# Designing a minibinder against the phosphocarrier protein HPr

How can a small helical protein cover an oily patch while satisfying the charged groups around it? This site on HPr, a phosphocarrier protein from Chlamydiia, poses that problem. Leucine, isoleucine and methionine side chains lie near arginines, a histidine, a serine and a glutamate, and polar groups are costly to bury without a partner.

Target sequence: MKENSNQKKTCPSQARAYFVVQNDRGIHTRPATEIVRLASQFKCDLRLNYRKIEVNARSILGILMLEAGKGARILVKAKGDDAEEAILAMKKLASEQFHIKY

Starting binder, 82 residues: DKELEKLVREARKNRGNDKKFAKAAERFKKLFRKILSKYIEKNPFIRRILIDNTEDIKEYLKDPKKAKRLLRVIKEAIKNPD

The two are predicted to dock like this:
């Protein structure tokens, strides 16, 4: 069953998908911390891409360097045995606004 | 900020000379860290982030545009900590 509309070409243990930043203040320090915490639960190589910038999802400073505001479409790339699980978890976290109550 | 802009221009001017470029980049890095320490001394969380990401900072400082972006990101994080 396909969960990611943009995943047309995959090598073994690779996945990618987009999520949209719903947080009014974008990916500031608290959402970035939640992303790192999530990434730490997985073993795959996890990257975030926005416009011309690609960063390691385990680097809180890298995530902040995206300067992603509300409405930003972020491409999540995962490579490793748990890549699909990491993608799904990241999309769920984003849909829950990174557990930030406004 | 004006001192950082001057160092950025010097680094760009000397890109073709590896020794002069590295020297300018090192001076920029030292000044940048000094400025950052003054801004974030009262914010242990931001200071911790910067210490834990020293290698990324070194890479960002090699590109003047990324260096300015880094400063903007840090200023915003200090202004809106949560």

The structures here are models, and every verdict on binding is a prediction drawn from a computed interface, with nothing measured.

In the starting model, the binder's second and third helices lie across the target's Leu61 and Met65, while its final loop reaches toward the target's His28 and Arg30. Each mutant is made from, and compared with, the working design, meaning the best one so far. All changes are in the binder.

## 1. D18E+I46L+D52P

What happens when helix 1 takes D18E and helix 2 takes I46L and D52P?

Result: Predicted binding is essentially unchanged, and the working design stays. None of the original residues holds a steady target contact, nor does the new Glu18. The binder shifts, bringing its Leu46 against the target's Arg37 and its Pro52, Phe32 and Ile74 against Leu61. Meanwhile, the binder's Asn53 leaves Leu61 and its Asp82 leaves the target's Arg30. The gains and losses may simply cancel.

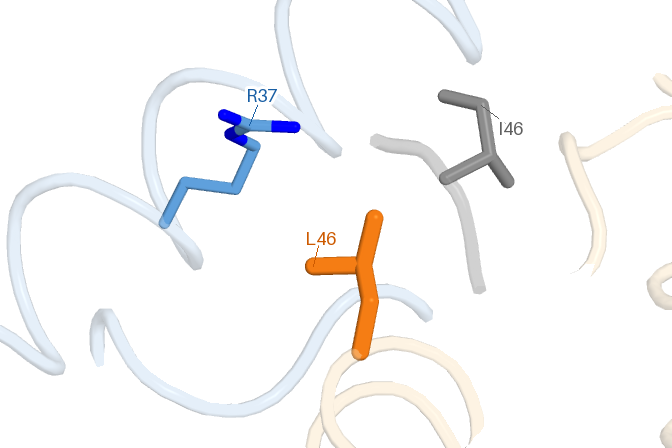
I46L near the target's Arg37, with the old binder laid onto the new pose; close-ups show old side chains in gray, new ones in orange and target residues in blue. In every panel, a dashed line is a polar contact in that particular model; only those that persist from model to model count as bonds in the text.

## 2. R72Q

How does the design fare with a neutral glutamine replacing Arg72 in helix 3?

Result: R72Q is expected to reduce affinity sharply and is discarded. The binder's Arg72 forms a salt bridge with the target's Glu67, whereas the mutant cannot be placed on the target with confidence. Glutamine is shorter and uncharged, which suggests that the ion pair helps fix the binder in position.

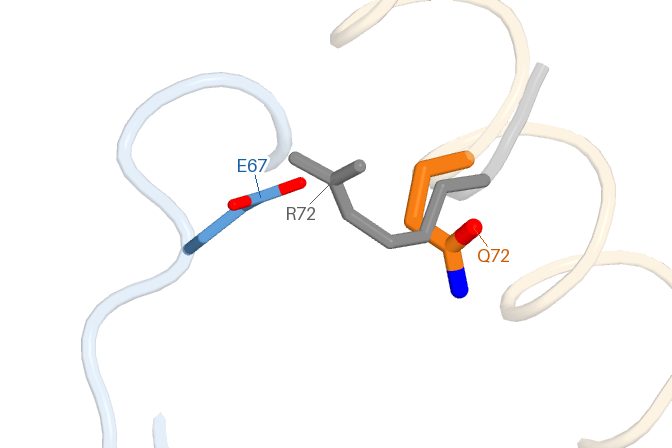
R72Q and the target's Glu67.

## 3. Y39N

What follows from exchanging Tyr39 in helix 1 for a small, polar asparagine?

Result: Y39N is predicted to improve binding, and it becomes the working design. Neither side chain touches the target steadily, but the binder's Phe45 gains a contact with the target's Ile60. Removing the ring may let helix 2 settle differently, so any benefit is probably indirect.

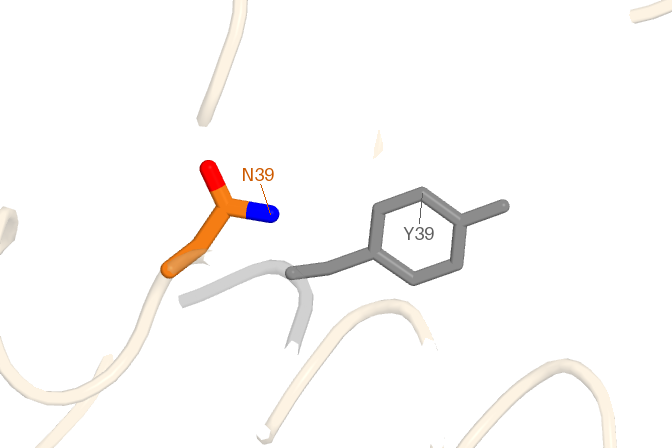
Y39N, with no target residue close enough to be drawn.

## 4. V73M+A77E+D82L

What do V73M and A77E in helix 3 do together with D82L at the binder's tip?

Result: The calculation strongly disfavors this mutant, and it is dropped. In the working design, Val73 nestles against the target's Leu64, Met65 and Glu67. Ala77 grazes the target's Thr29, and Asp82 lightly brushes Arg25, His28, Thr29 and Arg30. The mutant has no reliable modeled placement. Methionine could crowd the valine's space, glutamate adds bulk and charge, and leucine removes an acid near two arginines, but no single change can be blamed.

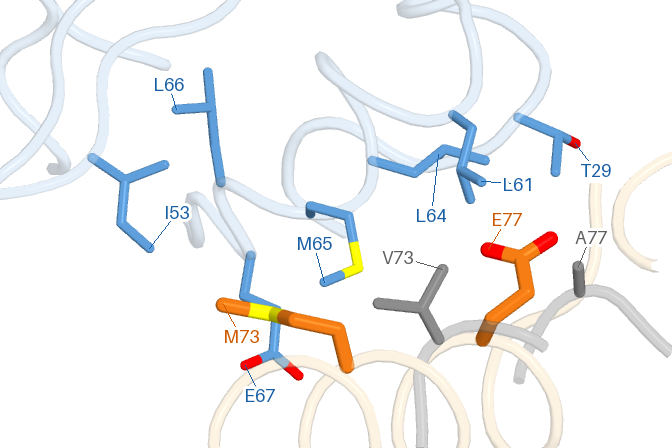
V73M+A77E, with the mutant laid onto the earlier design's pose, beside the target's Thr29, Leu64, Met65, Glu67 and neighbors.

## 5. A24K+I49L+D56E

What is the effect of A24K in helix 1 combined with I49L and D56E in helix 2?

Result: Together these changes are predicted to stabilize the complex, and all three are carried forward. Position 24 has no steady target contact before or after, and Leu49 rests against the target's Leu61 as Ile49 did. Asp56, which hydrogen-bonded to the target's Ser59 at the start, has no steady partner by this stage, and Glu56 restores that bond. Its longer reach is a plausible explanation, although D56E is not tested alone.

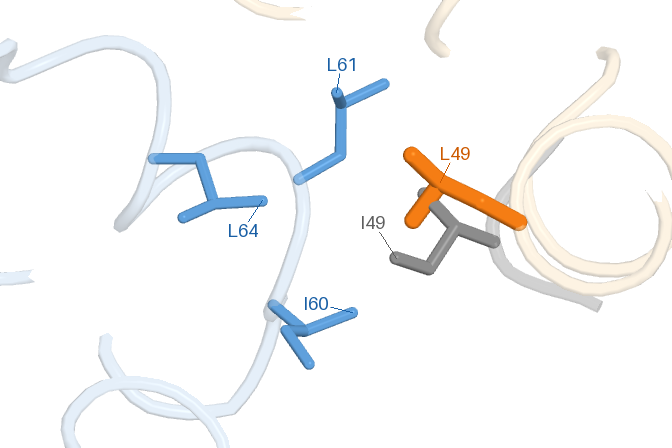
I49L beside the target's Ile60, Leu61 and Leu64.

## 6. P81W

What happens when tryptophan replaces Pro81 in the final loop?

Result: P81W scores far below the working design and is set aside. Pro81 only skims the target's Arg25, and Trp81 finds no lasting contact. The binder also loses the hydrogen bond from Asn80's backbone to Arg25 and the contact between Asp82 and the target's Arg30. Proline restricts the backbone, so it may hold its neighbors in a useful orientation.

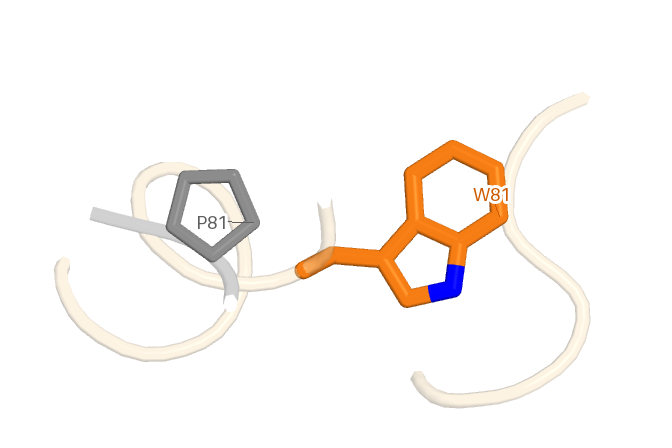
P81W, with no target residue within drawing range.

## 7. L36A

How does the complex respond when Leu36 in helix 1 is trimmed to alanine?

Result: L36A is expected to enhance affinity and joins the working design. Neither residue makes a steady contact with the target. The smaller side chain might adjust how the binder's helices fit together, but the contacts do not explain the gain.

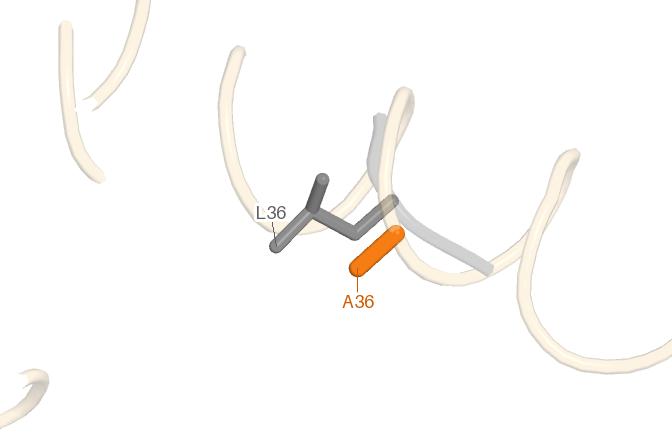
L36A, with no target residue near enough to show.

## 8. F32M

What comes of replacing Phe32 in helix 1 with a flexible methionine?

Result: F32M is predicted to impair binding, so Phe32 stays. Neither side chain steadily touches the target, and the binder's Asp82 even gains a hydrogen bond to the target's Thr29. The contacts therefore leave the decline unexplained, though the ring may support the binder's own fold.

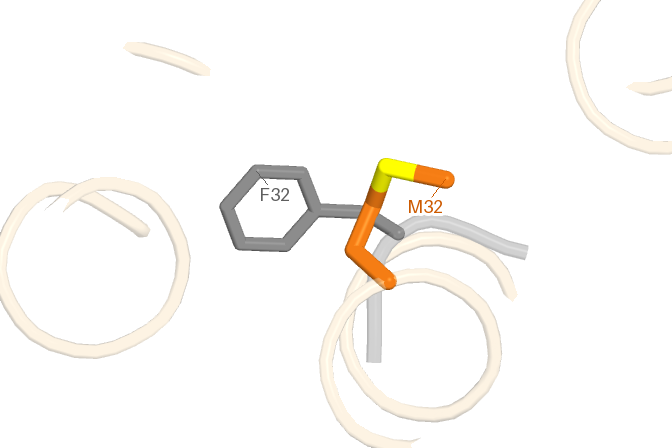
F32M, with the old binder laid onto the new pose and no target residue close enough to be drawn.

## 9. K66R

Does it matter whether lysine or arginine occupies position 66 in helix 3?

Result: K66R scores about level with the working design and is not adopted. Both side chains only graze the target's Met65. With the charge preserved and so little contact, the interface probably has little means of telling them apart.

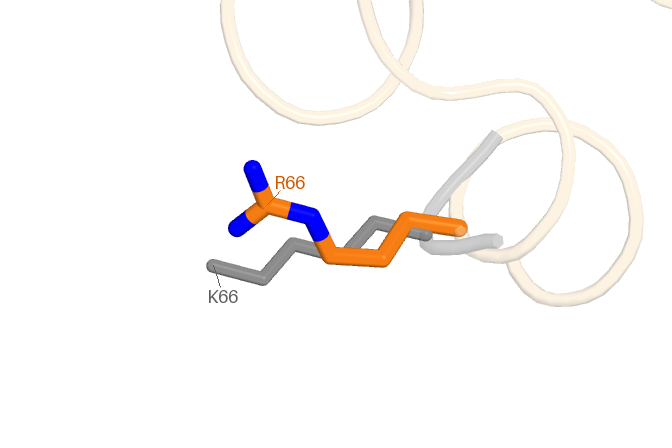
K66R, shown without target residues because none is close enough.

## 10. N53M

What happens when Asn53 in helix 2 becomes a hydrophobic methionine?

Result: N53M is predicted to destabilize the complex substantially and is rejected. Met53 touches the target's Leu61 just as Asn53 does, and the binder's Leu49 gains a contact with Ile60. In the final loop, however, Asn80 loses its backbone hydrogen bond to the target's Arg25, and Asp82 loses both its salt bridge to Arg25 and its hydrogen bond to His28. The longer side chain may nudge the binder enough to loosen that end.

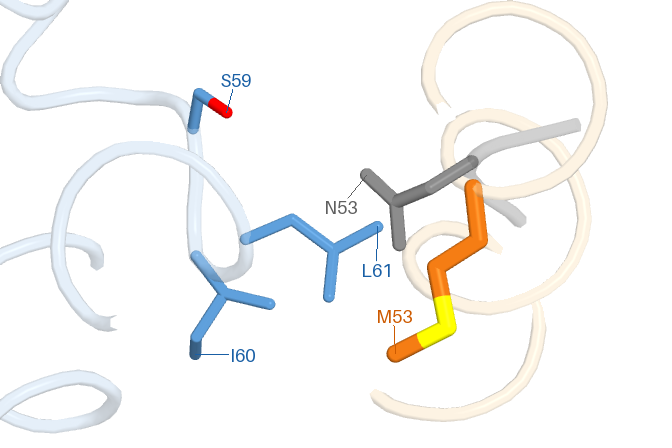
N53M near the target's Ser59, Ile60 and Leu61.

## 11. N80W

How does a tryptophan compare with Asn80 in the final loop?

Result: N80W is disfavored by the calculation, and Asn80 is retained. The backbone hydrogen bond to the target's Arg25 gives way to packing between Trp80 and that arginine, while the binder's Asp82 stops resting against the target's His28. Aromatic rings can pair well with arginine, but here the bulk seems to disturb a better polar arrangement.

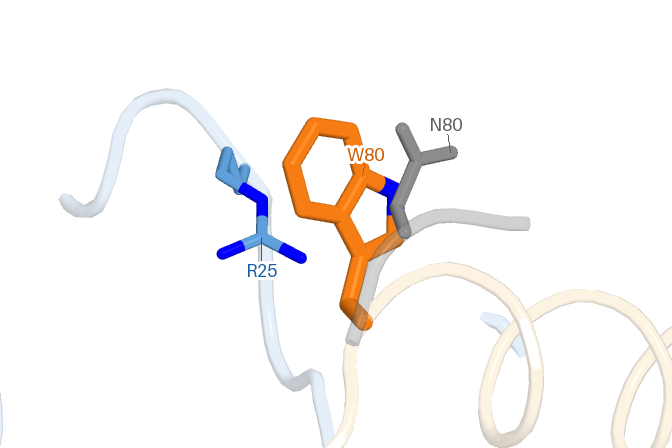
N80W and the target's Arg25.

## 12. E56V+R69H+D82Q

What follows when three charged residues are replaced, with E56V in helix 2, R69H in helix 3 and D82Q at the tip?

Result: A large drop in affinity is predicted, and the changes are discarded. Val56 gives up the hydrogen bond to the target's Ser59 and merely brushes Leu61. His69 still touches the target's Met65 and Glu67 and bonds to Met65's backbone, but it loses Ile53 and trades the Glu67 salt bridge for a hydrogen bond.

Asp82 forms a salt bridge with the target's Arg25 and hydrogen bonds with His28 and the backbone of Thr29 and Arg30, whereas Gln82 only leans against Arg30. Elsewhere, the binder's Tyr60 leaves Leu61, its Leu49 meets Ile60, and its Asn80 switches its backbone bond from Arg25 to Thr29. Lost charge pairing is a likely cause, but the share of each change is unknown.

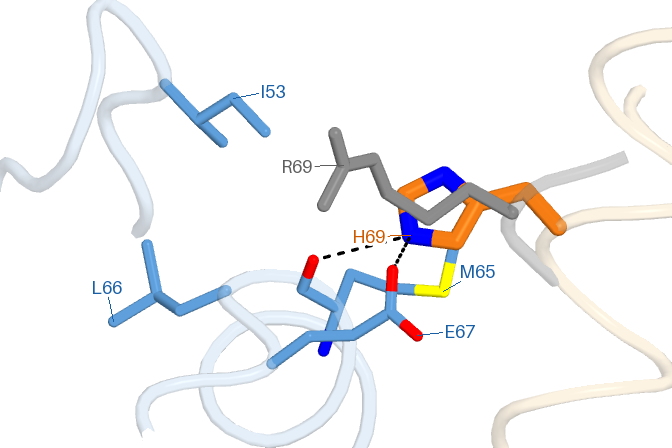
R69H beside the target's Ile53, Met65, Leu66 and Glu67.

## 13. I57E

What is the effect of a glutamate in place of Ile57 in helix 2?

Result: I57E is predicted to impair binding severely and is not kept. Glu57 still touches the target's Leu61, but the binder shifts. Its Glu56 moves from the target's Ser59 to Asn56, its Tyr60 moves from Leu61 to Gly62, and its Asn80 loses the bond to Arg25. The binder's Arg69 gains a hydrogen bond to the backbone of the target's Leu66. Leucine offers a carboxylate no polar partner, which probably drives the rearrangement.

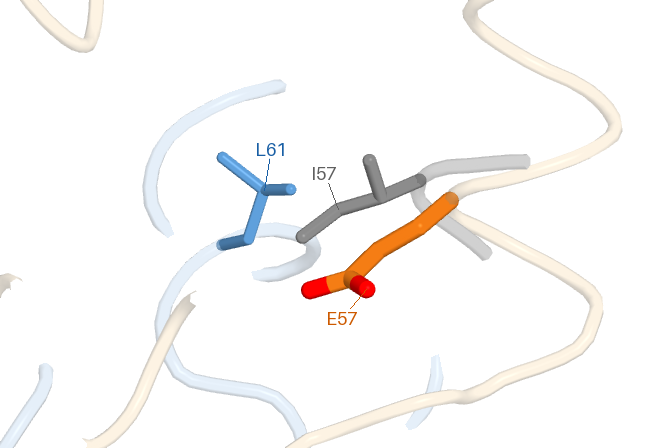
I57E and the target's Leu61, with the old binder laid onto the new pose.

## 14. K66Y

What does an aromatic tyrosine do in place of Lys66 in helix 3?

Result: The calculation shows no clear preference, so Lys66 remains. Tyr66 lies more fully against the target's Met65 than lysine does. Since lysine, arginine and tyrosine all fare similarly, this appears to be a tolerant position where extra contact adds little.

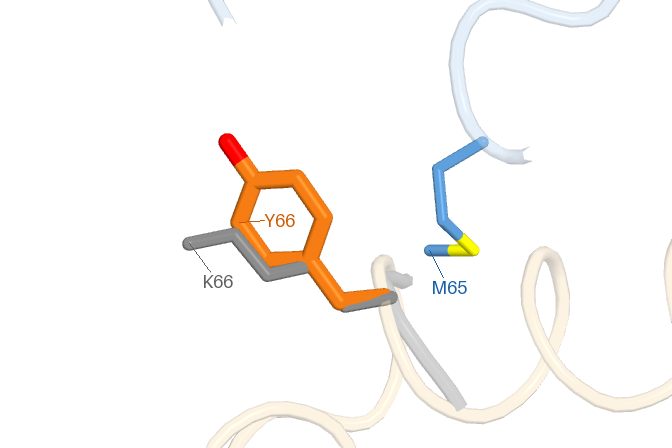
K66Y and the target's Met65.

## 15. D82Y

How does the design fare when only the terminal Asp82 changes, to tyrosine?

Result: D82Y is expected to reduce affinity and is dropped. Tyr82 keeps a contact with the target's Arg30 but loses the Arg25 salt bridge and the hydrogen bonds to His28, Thr29 and Arg30. The binder's Asn80 also releases Arg25. A compact carboxylate appears to suit this cluster of hydrogen-bond donors, consistent with the poor showing of the combined mutants carrying Leu82 or Gln82.

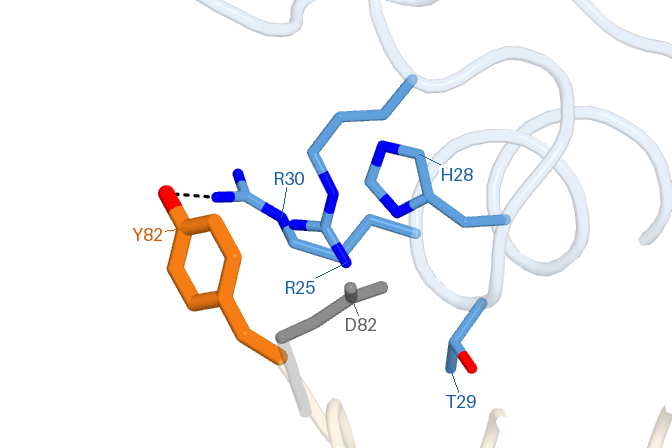
D82Y near the target's Arg25, His28, Thr29 and Arg30.

## 16. L70M

What happens when methionine replaces Leu70 in helix 3?

Result: Predicted affinity holds roughly steady, and Leu70 stays. Both side chains sit against the target's Leu61 and Met65. Their similar size and nonpolar character probably let either do the job.

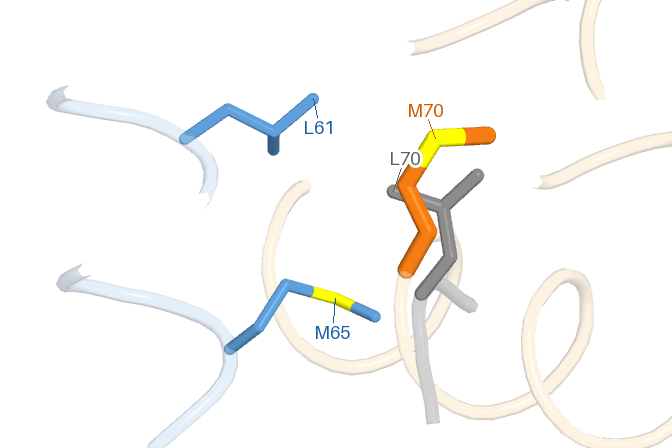
L70M against the target's Leu61 and Met65.

## The final design

The best design carries A24K+L36A+Y39N+I49L+D56E. It scores far above the starting binder, and its interface is modeled with confidence.

Final sequence: DKELEKLVREARKNRGNDKKFAKKAERFKKLFRKIASKNIEKNPFIRRLLIDNTEEIKEYLKDPKKAKRLLRVIKEAIKNPD

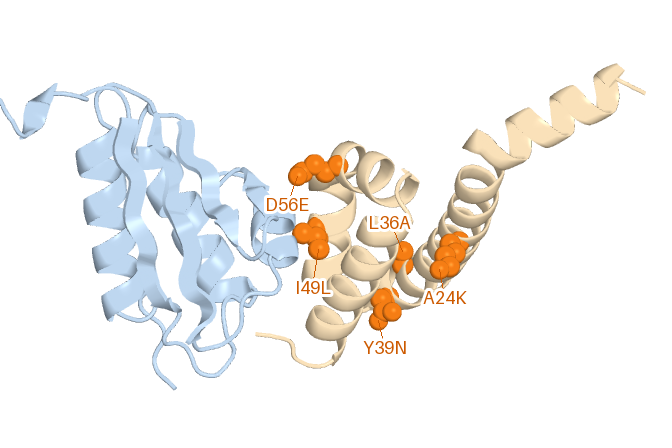
The final complex, with the target in pale blue, the binder in pale orange and side chains that differ from the start as orange spheres.

## What this target wants from a binder

The predictions favor a largely nonpolar cover for the target's Leu61, Leu64 and Met65, supplied by the binder's Leu49, Ile57, Tyr60, Leu70 and Val73, with Phe45 against the target's Thr29. Methionine is tolerated at binder position 70, but the calculation disfavors an acid at 57 and prefers the compact Asn53 to methionine.

Around that patch, the models favor matched polar partners. The binder's Arg69 and Arg72 pair with the target's Glu67, and its Glu56 bonds to Ser59. A small acid at binder position 82 engages the target's Arg25 and the stretch from His28 to Arg30. Neutralizing Arg72 or placing bulky aromatics at positions 80 to 82 is predicted to weaken binding, while position 66 accepts varied side chains. Away from the interface, the calculation favors smaller residues at binder positions 36 and 39 and phenylalanine over methionine at 32.